# Editing a nanobody against a desulfoferrodoxin domain

The target was the superoxide reductase-like (SORL) domain of a desulfoferrodoxin from Eubacteriales. The site was a patch of beta strands and neighbouring loops, which a nanobody approached with its CDR2 and CDR3 loops.

Target sequence: MKRVKFYVCPDCGNILTATGGGELHCCGRKLEPLEARPADEDHAMTVQEIEEDWYITFPHPMRKEHFIRFAAYAATDRVLLVRLYPEQGSELRIPQLRGGGKLYLCCSRDGLFEIKL

Starting nanobody: EVQLVESGGGLVQPGGSLRLSCAASGRSISRYTMAWFRQAPGQEREFVAGIIRSNGDTLYADSVRGRFTNSRDNSKNTLYLQMNSLRAEDTAVYYCAATKLVAISNPGRPSLYDYWGQGTLVTVSS

Predicted starting complex, target first:
């Protein structure tokens, strides 16, 4: 399975995804891909099945200074990117996709974390 | 709603092997993330091994990796823990646990599991 890459522009906050190895630029700067790490205690994720969806909860703060910037669900043939905002609930609901995949959370302070589905 | 019953515990010498079984009834084990925990006297329950519902991946605590094998047989609705190269520190009551959660990043927290067996005692002693 090829890994989808994620980028966040430090100047404007643009969130980019890529499936290839080319260079990406934003705001006149070369971006480096975020390195995903296995989810740790502070960036834990739990996934629950509700009807045709995955319901994901995480205990992470959602304050302006410290929040989950985005979530992503990367499956075999598609990537769902969900932008998250300060002061919303620490949860999201996404459709189930076939073939398993990976779930990602990007923390505004600590970077990108992953869990296999 | 699912009911879990462990068996296979007993007395074994260091270096020996045991196979634990967790027989489930009421619902198929394929609907659950399943785990083995153990608890030695005076200690908190500690995660041993798990199987994630969403993908079937098996996870192991570092202390047992390479020695224990967690597996399930859906046709028999049973979860197994094959324990090899047993050591005195493996002495504990072993519990089978289940949760409806599809995936868990931190499977070692007992509070995530809704259904528990009664436990089976494993004693590793010369």
């Amino acid at each position: 399975m090829k890994r989808v890459k994620f980028y966040v522009c430090p100047d404007c906050g643009n969130i980019l995804t890529a499936t290839g190895g080319g260079e990406l630029h934003c705001c006149g700067r070369k971006l480096e891909p975020l390195e995903a790490r296995p989810a740790d205690e502070d960036h834990a994720m739990t996934v629950q099945e509700i009807e045709e969806d995955w319901y994901i909860t995480f205990p992470h703060p959602m304050r302006k200074e410290h929040f989950i910037r985005f979530a992503a669900y990367a499956a075999t043939d598609r990537v769902l990117l969900v932008r998250l905002y300060p002061e919303q609930g620490s949860e999201l609901r996404i459709p189930q996709l076939r073939g398993g995949g990976k779930l990602y959370l990007c923390c505004s302070r600590d970077g990108l974390f992953e869990i296999k589905l | 709603e699912v009911q879990l019953v462990e068996s296979g515990g007993g007395l074994v010498q260091p270096g020996g092997s045991l196979r634990l079984s967790c027989a489930a009834s009421g619902r198929s084990i394929s609907r659950y993330t399943m785990a083995w925990f153990r608890q030695a006297p005076g200690q908190e329950r500690e995660f041993v091994a798990g199987i994630i519902r969403s993908n079937g991946d098996t996870l192991y605590a570092d202390s047992v990796r390479g020695r224990f094998t967690n597996s399930r047989d859906n046709s028999k609705n049973t979860l197994y823990l094959q324990m090899n190269s047993l050591r005195a520190e493996d002495t504990a009551v072993y519990y089978c646990a289940a949760t409806k959660l599809v995936a868990i990043s931190n499977p070692g927290r007992p509070s995530l599991y809704d259904y528990w067996g009664q436990g089976t005692l494993v004693t590793v002693s010369s």

Nothing was measured in a lab: every structure and every effect was a computational prediction. Numbering is sequential along each chain and follows no antibody scheme.

In the starting design, CDR3 paired with the target backbone to backbone, with Val102 and Ala103 hydrogen bonded to target Val47, and Ser105 to target Met45. In CDR2, Arg53 and Asp57 formed salt bridges with target Glu49 and Lys116, respectively. Each mutant was made from the best design so far, the incumbent, and all edits were to the nanobody.

## 1. Asparagine 106 to histidine

Changing asparagine 106 to histidine in CDR3 gave a predicted gain, and this mutant became the incumbent. Asn106 had hydrogen bonded to target Glu41, whereas His106 lay against both Asp40 and Glu41. The ring probably covered more of this acidic loop while staying polar enough to suit it.

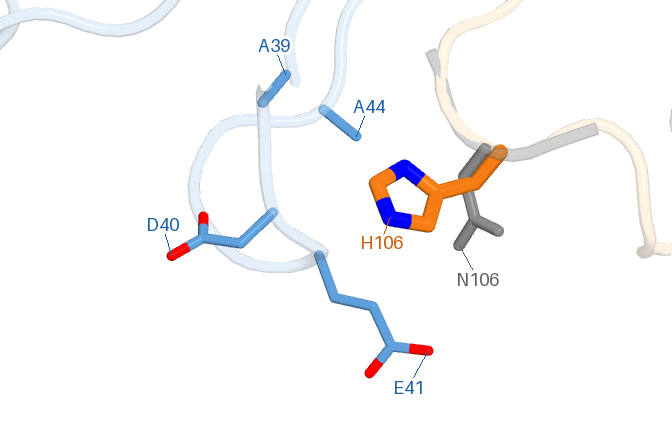
Asparagine 106 to histidine, with the old side chain in gray, the new one in orange, and target Ala39, Asp40, Glu41 and Ala44 in blue. These views use one predicted model apiece and draw its polar contacts as dashes; the text counts only contacts that most of the models share.

## 2. Serine 54 to arginine

The CDR2 edit of serine 54 to arginine was predicted to destabilize the complex and was not kept. Ser54 had rested on target Leu117. Arg54 instead formed a salt bridge with target Glu49, while the binder's Arg53 lost that bridge and moved against target Lys116 and Leu117. Binder Asn55 also lost its hold on Lys116. The adjacent arginines seemed to compete for the same carboxylate.

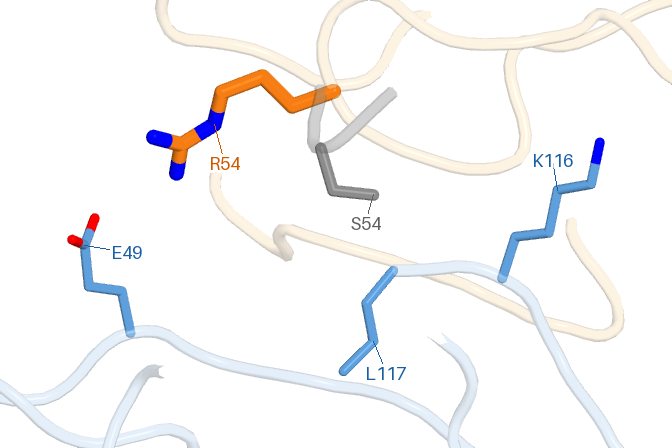
Serine 54 to arginine, with target Glu49, Lys116 and Leu117.

## 3. Serine 54 to arginine, leucine 101 to tyrosine

Combining serine 54 to arginine with leucine 101 to tyrosine produced a large predicted loss. Arg54 again took target Glu49 from Arg53, which now sat close to the like charge of target Lys116, and Asn55 again let go of that lysine. In CDR3, Tyr101 touched target Thr46 as well as the leucine's partner, Gln48. Charge repulsion may have deepened the loss.

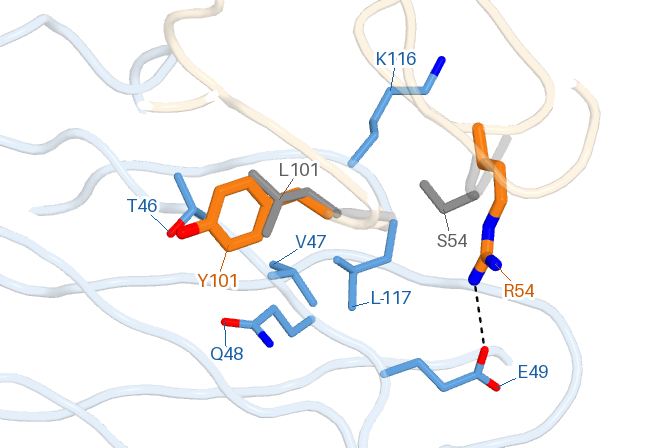
Serine 54 to arginine and leucine 101 to tyrosine, with target Thr46, Gln48, Glu49 and Lys116.

## 4. Alanine 103 to valine

With alanine 103 changed to valine, the nanobody was predicted to bind far worse. Val103 kept the backbone hydrogen bond and packing with target Val47 and also reached Ile115 and Leu117. However, the binder's Ser54 and Asn55 both lost contact with Leu117, so the extra bulk in CDR3 may have come at the expense of CDR2's fit.

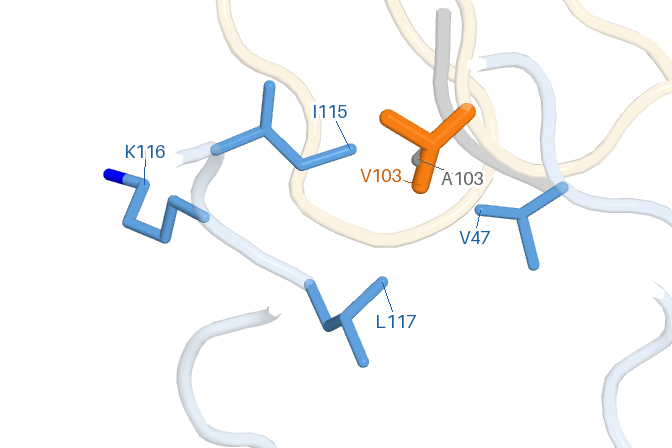
Alanine 103 to valine, with target Val47, Ile115 and Leu117.

## 5. Serine 54 to arginine, alanine 103 to valine

Serine 54 to arginine together with alanine 103 to valine was expected to hurt badly, so the incumbent stayed. Arg54 left target Leu117 and only grazed Glu49, while Val103 simply kept the alanine's contacts with target Val47. Arg53 lost its salt bridge, and Asn55 its contacts with target Lys116. Added packing elsewhere apparently could not make up for leaving Glu49 unpaired with either arginine.

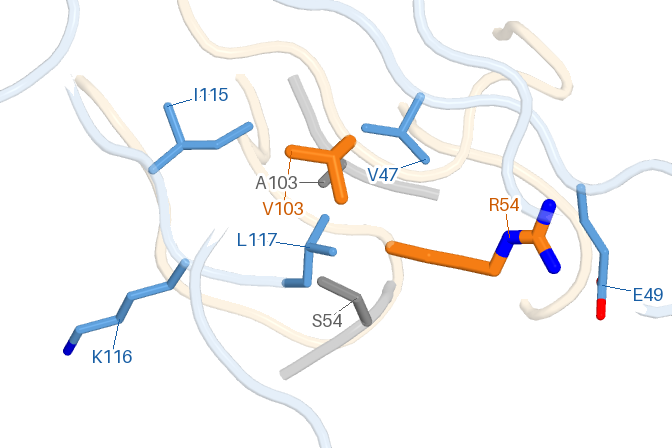
Serine 54 to arginine and alanine 103 to valine, with target Val47, Glu49, Lys116 and Leu117.

## 6. Arginine 31 to aspartate, serine 54 to arginine

Pairing arginine 31 to aspartate with serine 54 to arginine was predicted to stabilize the complex, and both edits were carried forward. This time Arg54 lay against target Trp54 and Leu117 and hydrogen bonded to the backbone of target Gly99. Arg53 kept its salt bridge, although Asn55 lost its hold on target Lys116 and Leu117.

Position 31, in CDR1, made no steady target contact before or after, yet it was the only difference from mutant 2. Its effect was presumably indirect, perhaps by reducing the binder's positive charge and letting Arg54 settle differently.

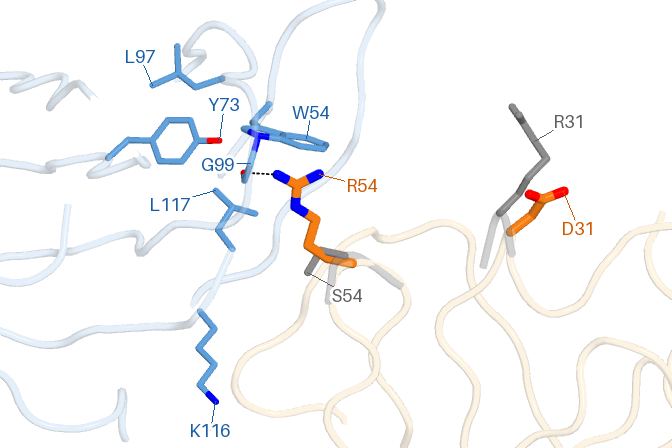
Arginine 31 to aspartate and serine 54 to arginine, with target Trp54, Gly99 and Leu117.

## 7. Aspartate 57 to valine

A predicted loss followed from changing aspartate 57 to valine. The salt bridge to target Lys116 disappeared, and Val57 found no lasting partner. Binder Asn55 regained a hydrogen bond to that lysine's backbone, but this seemed a poor substitute for the charge pair.

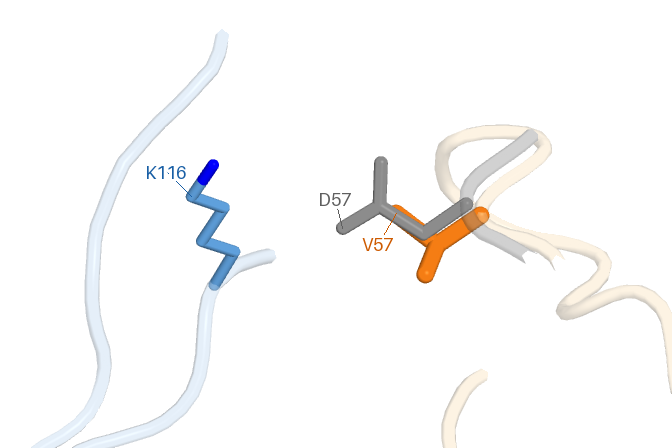
Aspartate 57 to valine, with target Lys116.

## 8. Asparagine 55 to aspartate

Changing asparagine 55 to aspartate left predicted binding about the same, and the edit was not kept. Both side chains only brushed target Lys116, so the new negative charge was probably not placed well enough to pair with it.

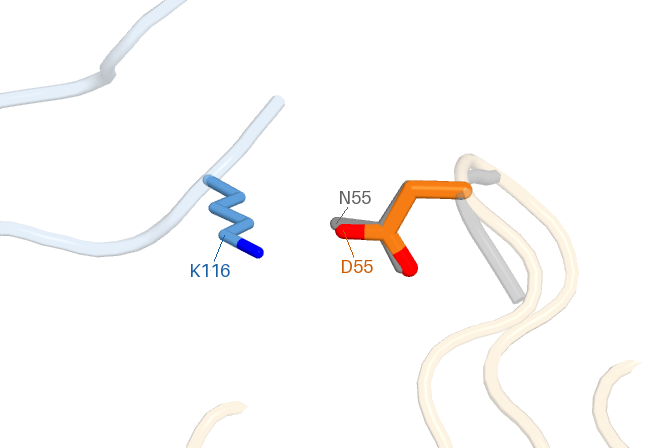
Asparagine 55 to aspartate, with target Lys116.

## 9. Serine 105 to leucine, histidine 106 to asparagine

The mutant carrying serine 105 to leucine and histidine 106 to asparagine was expected to be a much weaker binder. It could not be placed reliably on the target, so its contacts were unknown. In the incumbent, Ser105 had bonded to the backbone of target Met45, and His106 had engaged Asp40 and Glu41. Leucine may have been too bulky there, but the other edit also undid an earlier gain, so neither could take all the blame.

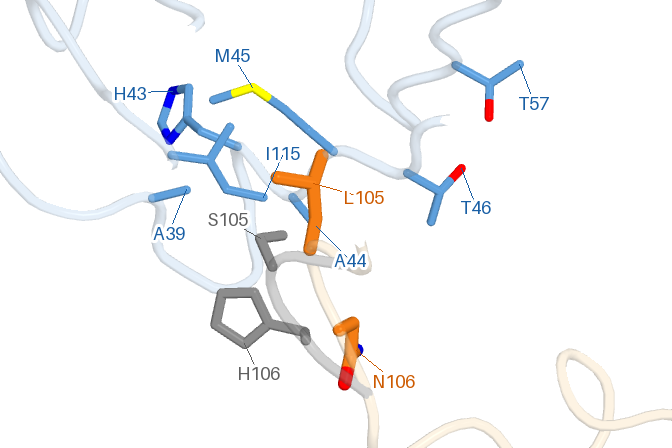
Serine 105 to leucine and histidine 106 to asparagine, laid onto the incumbent's pose, with target Ala39, Ala44, Met45 and Thr46.

## 10. Serine 105 to glycine, leucine 112 to phenylalanine

Serine 105 to glycine plus leucine 112 to phenylalanine was predicted to destabilize the complex strongly. Gly105 kept the backbone pairing with target Met45 but had no hydroxyl for the side-chain hydrogen bond. Phe112, later in CDR3, pressed on target Ala44 and Thr46, where the leucine had hardly reached Thr46. Elsewhere, Arg53 lost target Glu49, and Leu101 shifted from target Gln48 to Thr46. A looser loop, a bulkier ring or both could have disturbed the fit.

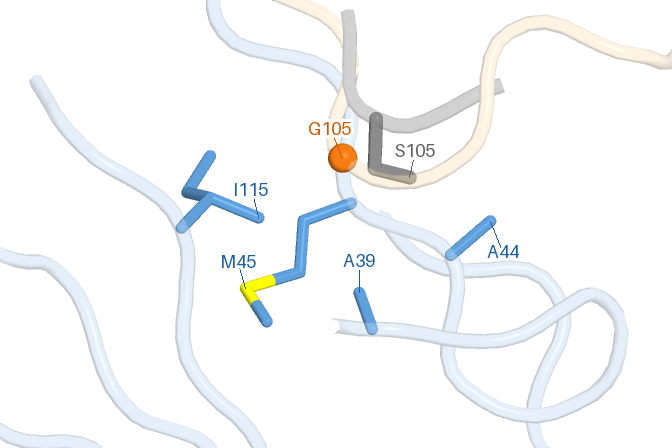
Serine 105 to glycine, with target Ala39, Ala44, Met45 and Ile115.

## 11. Alanine 103 to threonine, serine 105 to alanine

Changing alanine 103 to threonine and serine 105 to alanine brought a large predicted loss. No trustworthy pose emerged, so there were no new contacts to explain it. Both edits fell in the stretch that had paired with target Met45 and Val47. As in mutants 9 and 10, the Ser105 hydroxyl was gone, which suggested a role for it without isolating one.

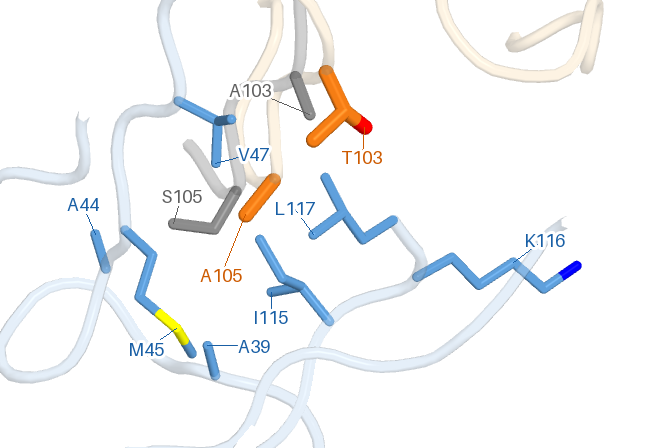
Alanine 103 to threonine and serine 105 to alanine, with target Met45, Val47 and Ile115.

## 12. Arginine 53 to asparagine, arginine 54 to valine

Arginine 53 to asparagine with arginine 54 to valine was predicted to be roughly neutral, and the incumbent stayed. Asn53 gave up the salt bridge to target Glu49. Val54 still sat against target Trp54 and Leu117 but lost the bond to Gly99. New contacts may have compensated, including a salt bridge from binder Arg109 to target Glu41 and a hydrogen bond from Asn55 to the backbone of target Lys116.

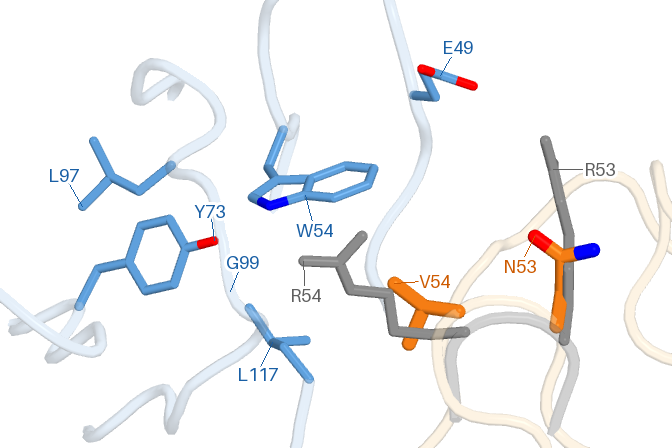
Arginine 53 to asparagine and arginine 54 to valine, with target Glu49, Trp54, Gly99 and Leu117.

## 13. Lysine 100 to threonine, alanine 103 to valine

With lysine 100 changed to threonine and alanine 103 to valine, the nanobody was predicted to bind better and became the incumbent. The contacts did not explain why: position 100 in CDR3 had no steady partner either way, and Val103 met target Val47 just as the alanine had.

Valine had fared very poorly in mutants 4 and 5, so its value appeared to depend on context. Thr100, the earlier Asp31 and Arg54 pair, or both could have made the difference.

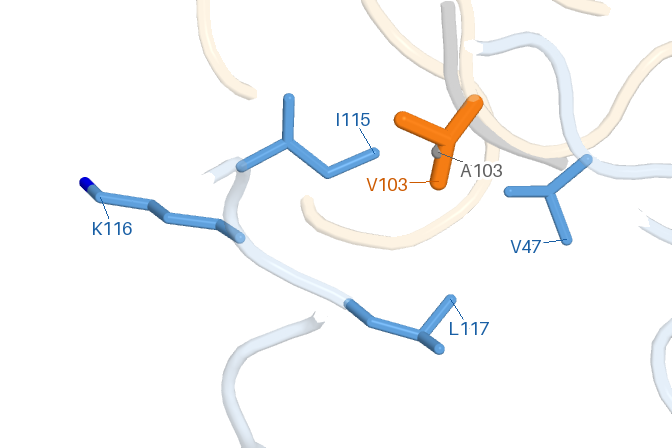
Alanine 103 to valine, with target Val47, Ile115 and Leu117.

## 14. Valine 103 to threonine

The edit of valine 103 to threonine was expected to hurt. Thr103 retained both the backbone bond and the packing with target Val47. Threonine has nearly valine's shape, with a hydroxyl replacing a methyl, so the likely cost was a polar group against a hydrophobic surface.

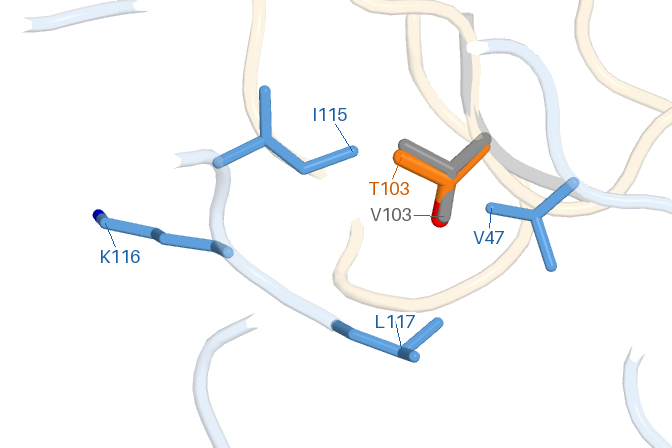
Valine 103 to threonine, with target Val47, Ile115 and Leu117.

## 15. Leucine 101 to tyrosine

Leucine 101 to tyrosine made no clear difference to predicted binding, and leucine was retained. Either side chain leaned on target Gln48, which suggested that the ring had room but little to add.

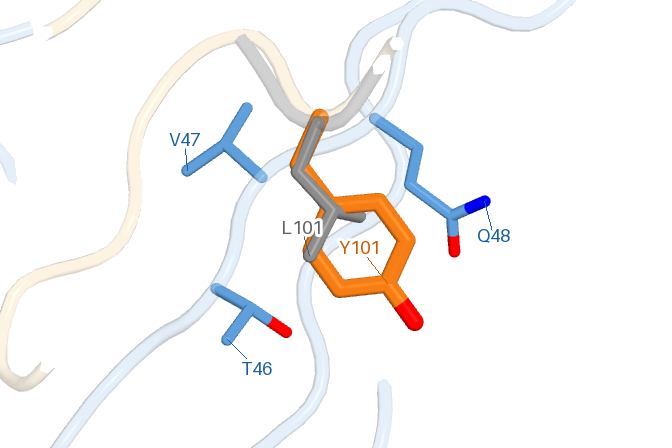
Leucine 101 to tyrosine, with target Thr46, Val47 and Gln48.

## 16. Valine 103 to aspartate

Changing valine 103 to aspartate was expected to give a far weaker binder. Asp103 held the same contacts with target Val47, but binder Asp57 lost its salt bridge to target Lys116. Arg54 and His106 gained hydrogen bonds to the target backbone. These were probably outweighed by the broken bridge and the cost of stripping water from a carboxylate in a nonpolar spot.

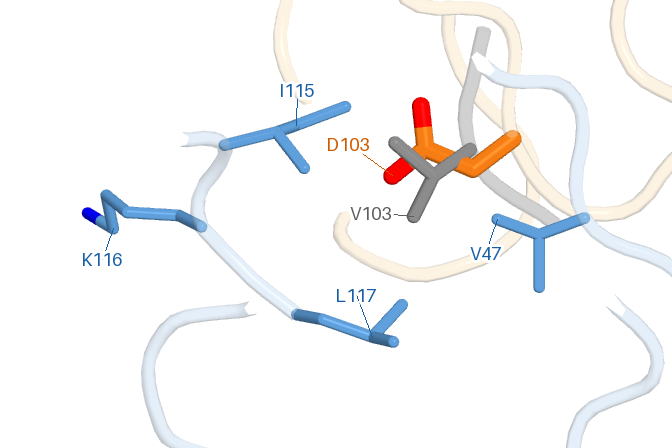
Valine 103 to aspartate, with target Val47, Ile115, Lys116 and Leu117.

## 17. Arginine 53 to glycine, arginine 54 to tyrosine

Arginine 53 to glycine combined with arginine 54 to tyrosine gave a large predicted loss. Tyr54 kept the packing against target Trp54 and Leu117, while Gly53 lost the bridge to Glu49. Mutant 12 had tolerated losing that bridge, but here no new contacts replaced it. Glycine's flexibility or tyrosine's bulk may also have contributed.

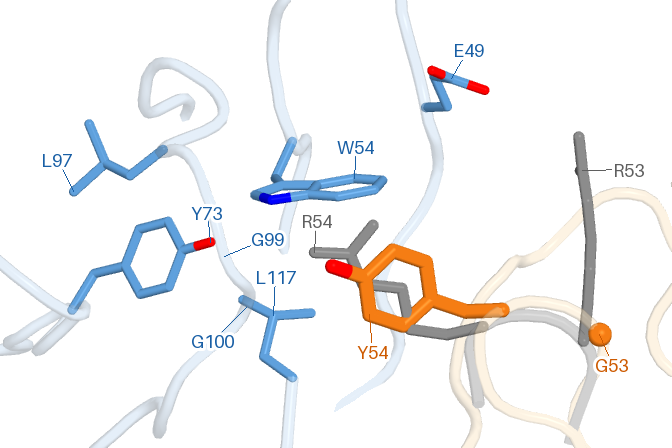
Arginine 53 to glycine and arginine 54 to tyrosine, with target Glu49, Trp54 and Leu117.

## 18. Arginine 54 to tryptophan, isoleucine 104 to valine

The mutant with arginine 54 to tryptophan and isoleucine 104 to valine was predicted to bind much worse. The new tryptophan kept contact with target Trp54 and Leu117 and added a hydrogen bond to the Leu117 backbone. Position 104 in CDR3 only skimmed target Met45 and Thr46, before and after. These contacts did not account for the loss.

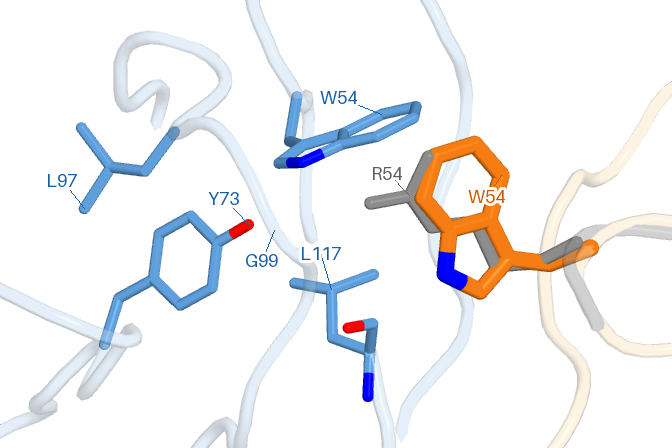
Binder arginine 54 to tryptophan, with target Trp54, Tyr73, Leu97 and Leu117.

## The final design and what the target wants

The best design overall was mutant 13: EVQLVESGGGLVQPGGSLRLSCAASGRSISDYTMAWFRQAPGQEREFVAGIIRRNGDTLYADSVRGRFTNSRDNSKNTLYLQMNSLRAEDTAVYYCAATTLVVISHPGRPSLYDYWGQGTLVTVSS

It differed from the start at Asp31, Arg54, Thr100, Val103 and His106. It was predicted to bind far better than the starting nanobody, and its interface was modelled with confidence.

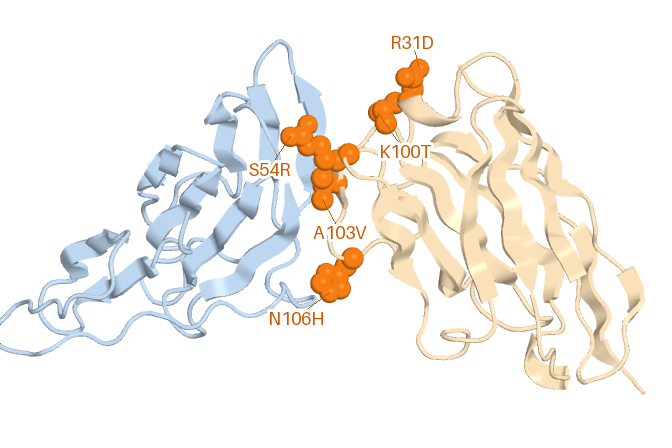
The whole final complex, with the target in pale blue, the binder in pale orange, and side chains that differ from the start as orange spheres.

The predictions favored a CDR3 whose backbone paired with target Val47 and Met45 through positions 102, 103 and 105, with Val102 also covering target Gln48, Glu49 and Trp54. Position 103 did best when small and nonpolar, with valine succeeding only in the later background. Histidine at 106 suited the target's acidic loop, and position 101 accepted leucine or tyrosine in the final background.

In CDR2, they favored complementary charges, with Arg53 facing target Glu49 and Asp57 facing target Lys116. Arg54 was favored when it lay on target Trp54 and Leu117, an arrangement seen only with Asp31 present.

The predictions argued against polar or charged side chains at 103, removing the acid at 57, and drawing Arg53 away from target Glu49 without compensation. Replacing Ser105 or putting an aromatic ring at binder position 54 also went with large predicted losses, although those edits were only ever tried alongside others.